# A nanobody interface with a dinitrogenase cofactor biosynthesis domain protein

The target is a dinitrogenase iron-molybdenum cofactor biosynthesis domain-containing protein from *Magnetospirillum*.

Target sequence: MLDPAPHLKAAFATDSRNWVDADLAWSRHLMVYDVTLGGSDLLHARDYRTGDAADQLAAKLRVLGGCGVLFSTGLSDQTALTLSQAGIFPVVLEQRRPISAVLSRLQTLMRRDPPLWMCRVLRYGAPLHDPL

Starting nanobody, numbered sequentially along its chain: QVQLVESGGGLVQPGGSLRLSCAASGFTFSKAWMYWVRQAPGKGPEWLSHMSGSGSVIKYTDSVKGRFTISRDNAKNTLYLQMNSLKPDDTAVYYCVAFLVSELGDHYWGQGTQVTVSS

Here is the predicted structure of the unmutated complex.
Amino acid sequence: MLDPAPHLKAAFATDSRNWVDADLAWSRHLMVYDVTLGGSDLLHARDYRTGDAADQLAAKLRVLGGCGVLFSTGLSDQTALTLSQAGIFPVVLEQRRPISAVLSRLQTLMRRDPPLWMCRVLRYGAPLHDPL
Amino acid sequence: QVQLVESGGGLVQPGGSLRLSCAASGFTFSKAWMYWVRQAPGKGPEWLSHMSGSGSVIKYTDSVKGRFTISRDNAKNTLYLQMNSLKPDDTAVYYCVAFLVSELGDHYWGQGTQVTVSS
Repeated sequence: MLDPAPHLKAAFATDSRNWVDADLAWSRHLMVYDVTLGGSDLLHARDYRTGDAADQLAAKLRVLGGCGVLFSTGLSDQTALTLSQAGIFPVVLEQRRPISAVLSRLQTLMRRDPPLWMCRVLRYGAPLHDPL
Repeated sequence: QVQLVESGGGLVQPGGSLRLSCAASGFTFSKAWMYWVRQAPGKGPEWLSHMSGSGSVIKYTDSVKGRFTISRDNAKNTLYLQMNSLKPDDTAVYYCVAFLVSELGDHYWGQGTQVTVSS
């Protein structure tokens, strides 16, 4: 019997909507995709105006519920801990990257060689006993 | 080239302690998520612990929580695992693993160090 196909909910902090190019707290957009072996689909897009970053961060954390990973270019240590405690792997990129390129890379990793964090969040064919 | 070299394994009696080290080179250590994974003979790898590059996020599997402590020294490019209250079930090869987040980099595994806990 085949295992269920893996799904990964991936979130992106973005100002441009096309690139991972924002710190989570200050991002103007938060976009969440469902990533599968067959492709990716946008699930949610939320827009945020200039304002109190603390209130927006709390709202963003609620939107991130159920996501396996968040991509941003900036994230405080306290927020990284909060995300990790909620089961969300916090990735901080050193350079901005196209969201499409990150989605494509995630699919490639899911097919061949999922990293340890990805094994923890995926249901598909856990690679080993205790994959994290 | 990425290199991870574990050391500090050996034979120890139940209840004893060991400190494992992992010397890293060939990448920006302070930005890598670091992992300890062990593999007992005839079994699959078991994740034990990991920590973020800054050390702000640390997690443990339940079977080692309270007994093992992960730490890192980013100035020395070294990851550590302090293992206390060792049990025969802790007998395994222990691996240091790095995940490099830049460009969604690959996992890199060390060669492993043997830990044997026996009376």

All structures and binding effects described here are computed predictions, and none has been measured.

## CDR1 and CDR3 against the target

The first step makes the change W33L in the starting design, which serves as the current lead. The binder's Trp33, in CDR1, rests against Phe89 and Pro90 on a strand of the target. The calculation strongly disfavors the change and finds no reliable placement for the variant. Leucine is still hydrophobic, but it probably cannot replace the broad, flat indole ring that covers these two target rings.

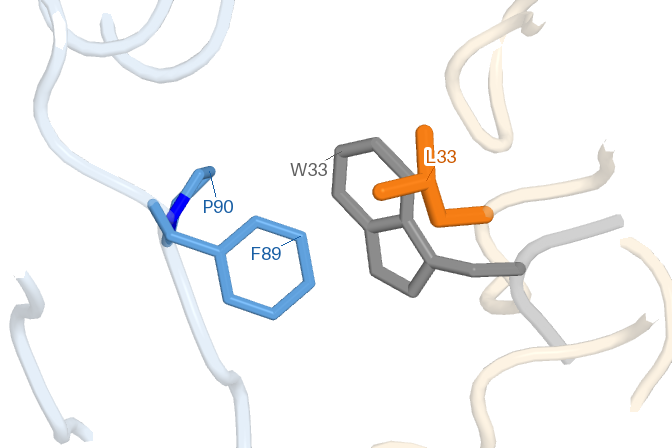
The W33L change beside target Phe89 and Pro90, with the old side chain in gray, the new one in orange and the target's residues in blue. These views use one predicted model apiece and draw its polar contacts as dashes; the text goes by what most predictions agree on, which may be fewer bonds.

Next comes E103Y, in CDR3, where the binder's Glu103 forms a salt bridge with Arg97 in a target loop. This change is disfavored by the calculation, and the variant's position on the target is uncertain. Tyrosine can form hydrogen bonds but carries no negative charge, so the loss of the ion pair is a plausible cause.

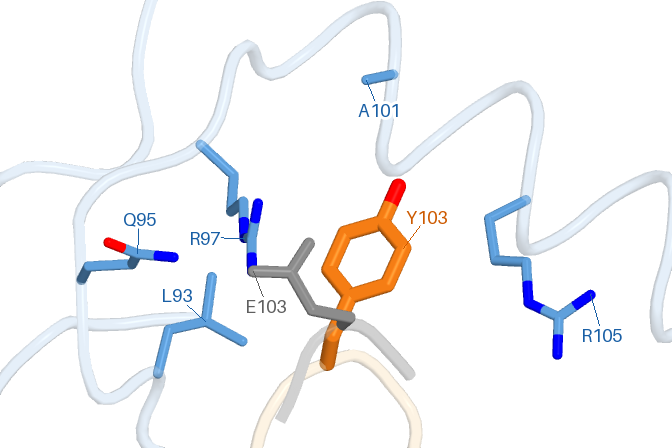
The E103Y change, shown with target Leu93, Gln95, Arg97, Ala101 and Arg105.

The change V97I adds one methylene group to the binder's Val97, which sits at the base of CDR3 and touches the target's helical Leu116. Small as it is, the addition is strongly disfavored. No dependable complex emerges, so any explanation is an inference. Both side chains are branched and nonpolar, which points to size: there may be no spare room here, either against the target or within the nanobody.

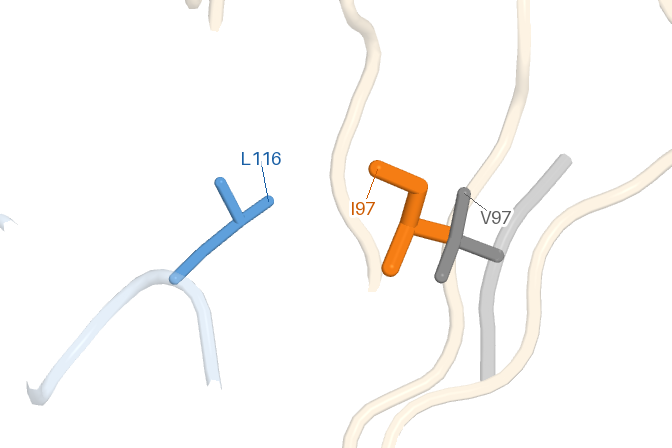
The V97I change next to target Leu116.

## Leu104 in CDR3 and Lys31 in CDR1

The binder's Leu104 is the site of L104Q. Its side chain lies against the target's Phe71 and Arg105, and its backbone makes a hydrogen bond to that arginine. The calculation disfavors glutamine by a wide margin and cannot settle on a binding arrangement. An amide placed against a phenyl ring gives up water without gaining an obvious hydrogen-bond partner, which may make it a poor substitute for leucine.

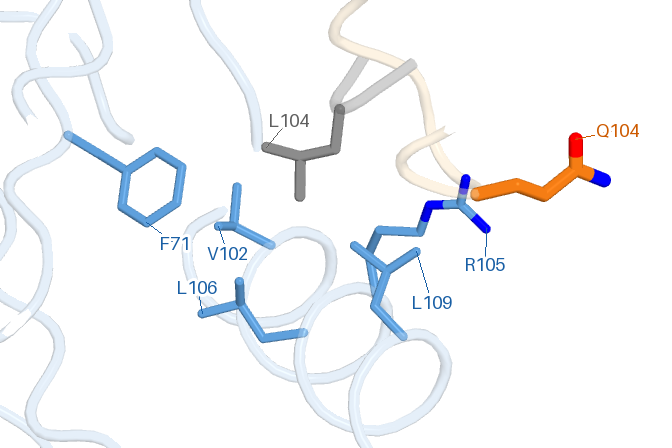
The L104Q variant laid onto the current lead's pose, near target Phe71, Val102, Arg105, Leu106 and Leu109.

In CDR1, K31N replaces a lysine that both leans on the target's Glu94 and forms a salt bridge with it. Asparagine is disfavored by the calculation, which leaves the docking of this variant unresolved. Shorter and neutral, it would be expected to lose both the reach and the charge that suit lysine to this acidic loop residue.

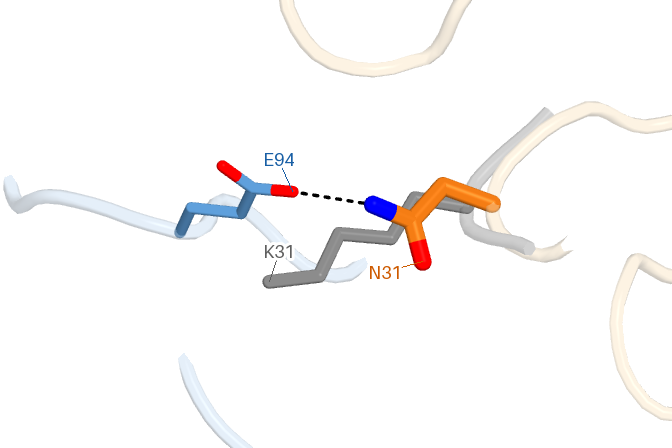
The K31N change opposite target Glu94.

With L104S, a small hydroxyl-bearing side chain takes the place of the binder leucine that meets target Phe71 and Arg105. The result is strongly disfavored, and the model offers no trustworthy contacts to inspect. Serine removes most of the side chain's volume, but the larger glutamine also fares badly. The shared problem is more likely the loss of leucine's nonpolar surface than size alone.

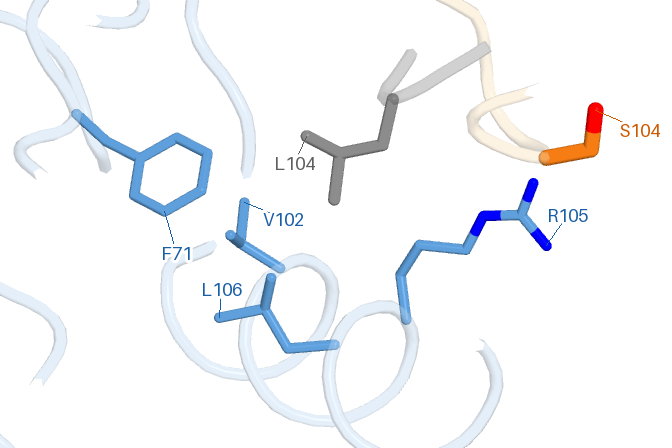
The L104S variant superimposed on the current lead's pose, with target Phe71, Val102, Arg105 and Leu106.

The change L104K puts a long, positively charged side chain at the same site by target Phe71 and Arg105. The calculation strongly disfavors it, and the complex is again poorly defined. Lysine has a hydrocarbon stem, but it lacks leucine's branched, oily tip. Its charge could add a further penalty so close to the target's arginine.

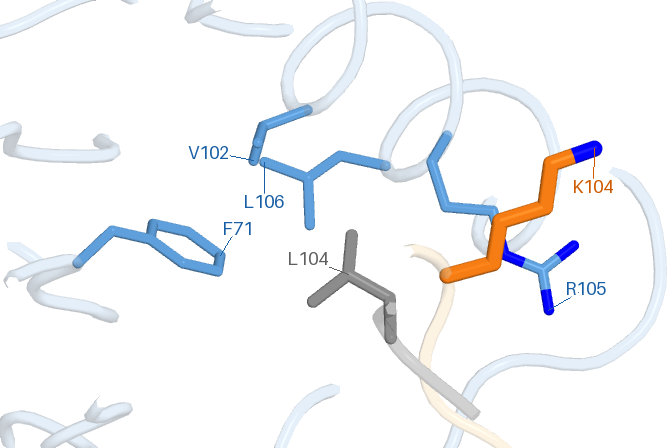
The L104K variant placed in the current lead's pose, with target Phe71, Val102, Arg105 and Leu106.

## Around the target's Leu116 and Phe89

The binder's Tyr35, at the end of CDR1, presses against target Leu116, and Y35S trims it to a serine. This step is heavily disfavored by the calculation, with no credible bound structure. Serine keeps a hydroxyl but holds it much nearer the backbone, and removing the ring probably leaves the target's leucine uncovered.

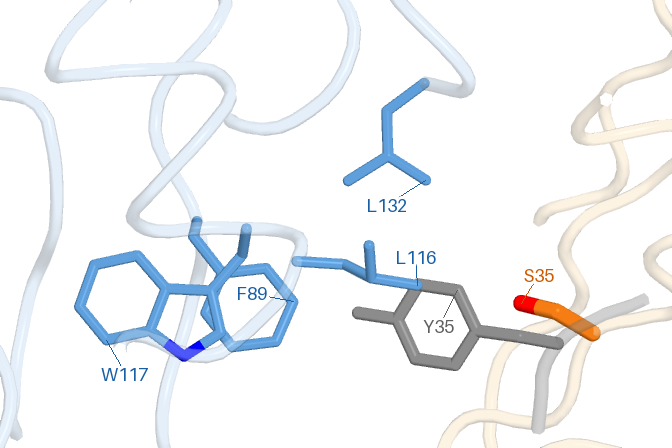
The Y35S change among target Phe89, Leu116, Trp117 and Leu132.

In Y35L, the same tyrosine facing target Leu116 gives way to a medium-sized hydrophobic residue. Leucine, too, is strongly disfavored, and the variant cannot be placed with confidence. Since neither a hydroxyl alone nor a nonpolar side chain alone is enough, the position appears to need tyrosine's length or aromatic shape.

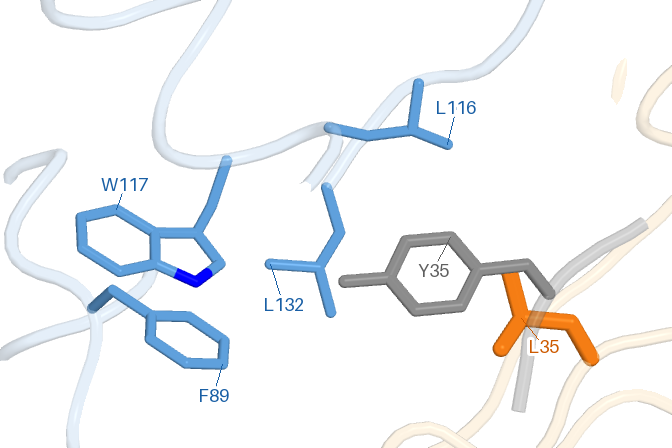
The Y35L change, drawn with target Phe89, Leu116, Trp117 and Leu132.

The change F99W enlarges an aromatic residue in CDR3. In the current lead, the binder's Phe99 nestles against target Phe89, Pro115 and Trp117. Tryptophan is strongly favored by the calculation, and this variant becomes the current lead. Trp99 keeps those partners and also reaches the target's Val91, which suggests that the larger ring fills a hydrophobic space more completely. Elsewhere, the binder's Leu104 stops packing against target Arg105, a loss that the gain evidently outweighs.

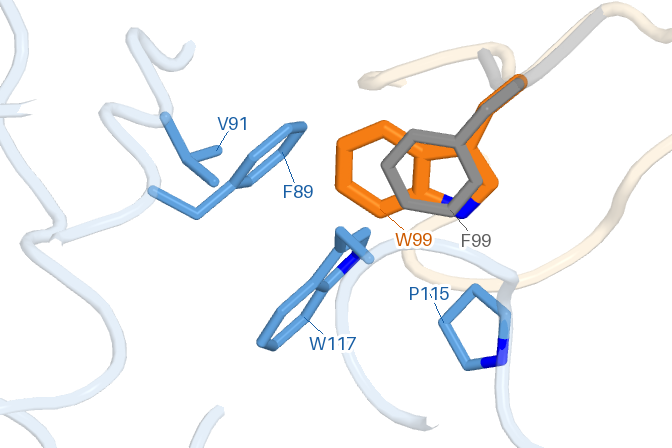
The F99W change surrounded by target Phe89, Val91, Pro115 and Trp117.

## CDR3 and CDR2 at the target's Leu93 and Asp77

With Trp99 in place, V101L lengthens a nearby CDR3 residue, the valine that touches Leu93 in a target loop. The calculation strongly disfavors the longer side chain and yields no convincing complex. Hydrophobic character is preserved, so shape is the likelier issue. Leucine may crowd the target, or the loop may depend on the restraint that valine's branching places on its backbone.

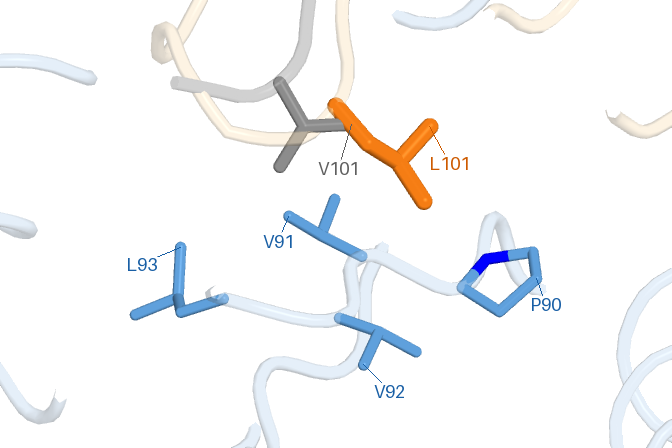
The V101L change alongside target Pro90, Val91, Val92 and Leu93.

In CDR2, S56A removes the hydroxyl from a serine that lies against the target's helical Asp77 and donates a hydrogen bond to it. Alanine is favored by the calculation, and the current lead now carries both Trp99 and Ala56. The new residue still touches Asp77, without the hydrogen bond. The contacts do not explain the improvement. One possibility is that the bond contributes little because the binder's Ser54 also bonds to that aspartate.

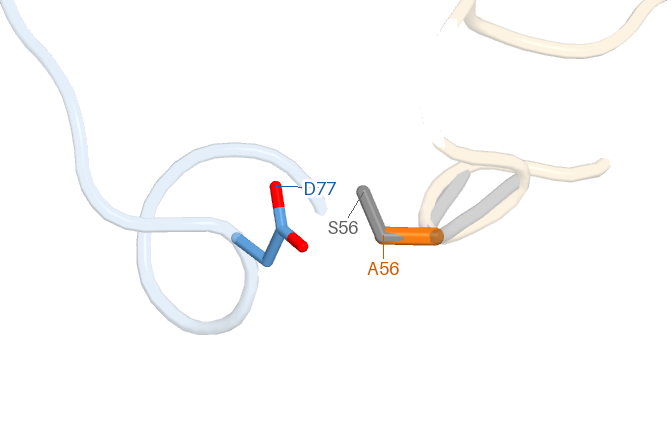
The S56A change beside target Asp77.

## The target's Pro90, Pro115 and Arg105

The change W33I returns to the CDR1 tryptophan that covers target Phe89 and Pro90. Relative to the current lead, isoleucine is strongly disfavored. In the modelled complex, Ile33 still meets Phe89 but no longer reaches Pro90. The binder's Trp99 also loses contact with target Pro115, while its Val57 picks up target Leu81. Together with W33L, this suggests that a smaller aliphatic residue cannot stand in for the indole, which may also help seat the rest of the interface.

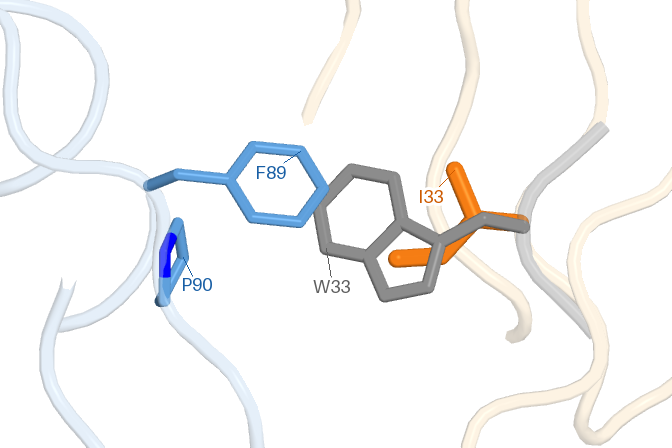
The W33I change against target Phe89 and Pro90.

Near the end of CDR3, H107D exchanges a histidine for an acidic residue. In the current lead, the binder's His107 contacts target Pro115 and Leu116 and forms a hydrogen bond to the backbone of Leu116. The calculation favors aspartate, so Asp107 joins Trp99 and Ala56 in the current lead. It retains the Pro115 contact and the hydrogen bond but no longer packs against Leu116. A carboxylate is a good acceptor for a backbone NH group and may make a better bond here, although the contacts alone do not establish the reason.

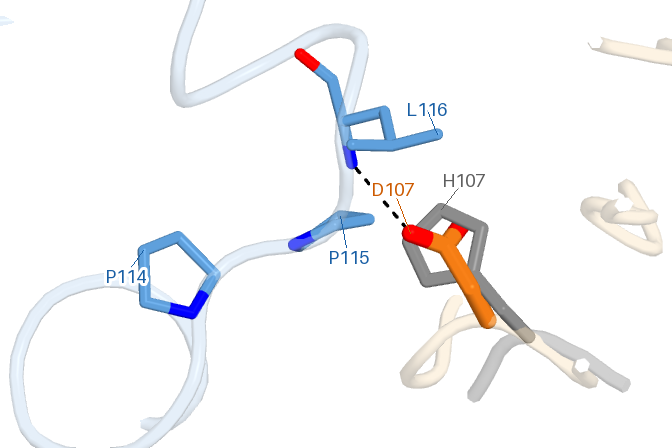
The H107D change near target Pro114, Pro115 and Leu116.

The change L104R acts on a leucine whose surroundings have shifted. The binder's Leu104 now rests on target Leu93 and Arg97, with its backbone still hydrogen-bonded to Arg105. Arginine is strongly disfavored by the calculation, and no well-defined complex results. Repulsion from the target's arginines may contribute. However, neutral polar residues also fare badly at this position in the starting design, so the loss of a compact hydrophobic side chain remains the common explanation.

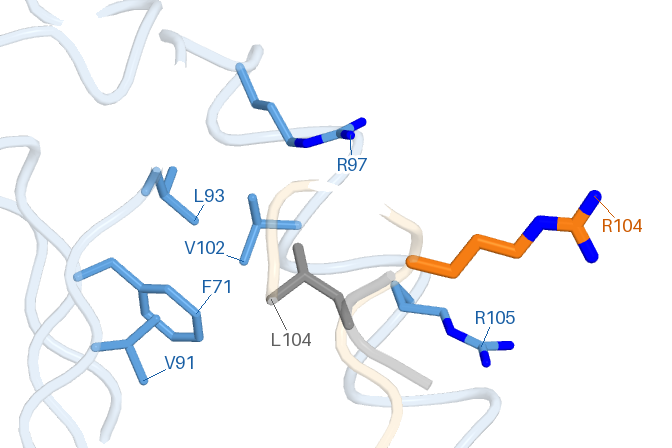
The L104R change with target Phe71, Val91, Leu93, Arg97, Val102 and Arg105.

## The assembled interface

The best design overall carries F99W, S56A and H107D. The calculation strongly favors it over the starting nanobody and predicts its interface with confidence.

Final sequence: QVQLVESGGGLVQPGGSLRLSCAASGFTFSKAWMYWVRQAPGKGPEWLSHMSGSGAVIKYTDSVKGRFTISRDNAKNTLYLQMNSLKPDDTAVYYCVAWLVSELGDDYWGQGTQVTVSS

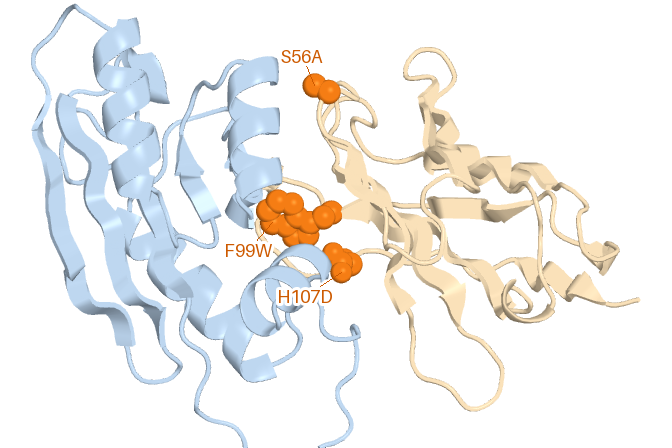
The whole final complex, with the target in pale blue, the binder in pale orange and the side chains that differ from the start as orange spheres.

## What the target wants from a binder

The predictions favor large aromatic side chains on the target's hydrophobic surface. The binder's Trp33 covers target Phe89 and Pro90, its Tyr35 meets Leu116, and its Trp99 spans Phe89, Val91, Pro115 and Trp117. Beside these, the preference is for compact nonpolar residues: binder Val97 against target Leu116, Val101 against Leu93, and Leu104 against Leu93 and Arg97.

Among the polar contacts, the predictions favor binder Lys31 opposite target Glu94 and Asp107 at the backbone of target Leu116. Alanine is preferred to serine at binder position 56, with Ser54 supplying the hydrogen bond to target Asp77. Glutamate is preferred to tyrosine at binder position 103, although its initial salt bridge is absent from the final model.

The changes to avoid, by these predictions, are shrinking the aromatics at binder positions 33 and 35, enlarging the valines at 97 and 101, removing the charge at 31, and placing polar or positively charged side chains at 104.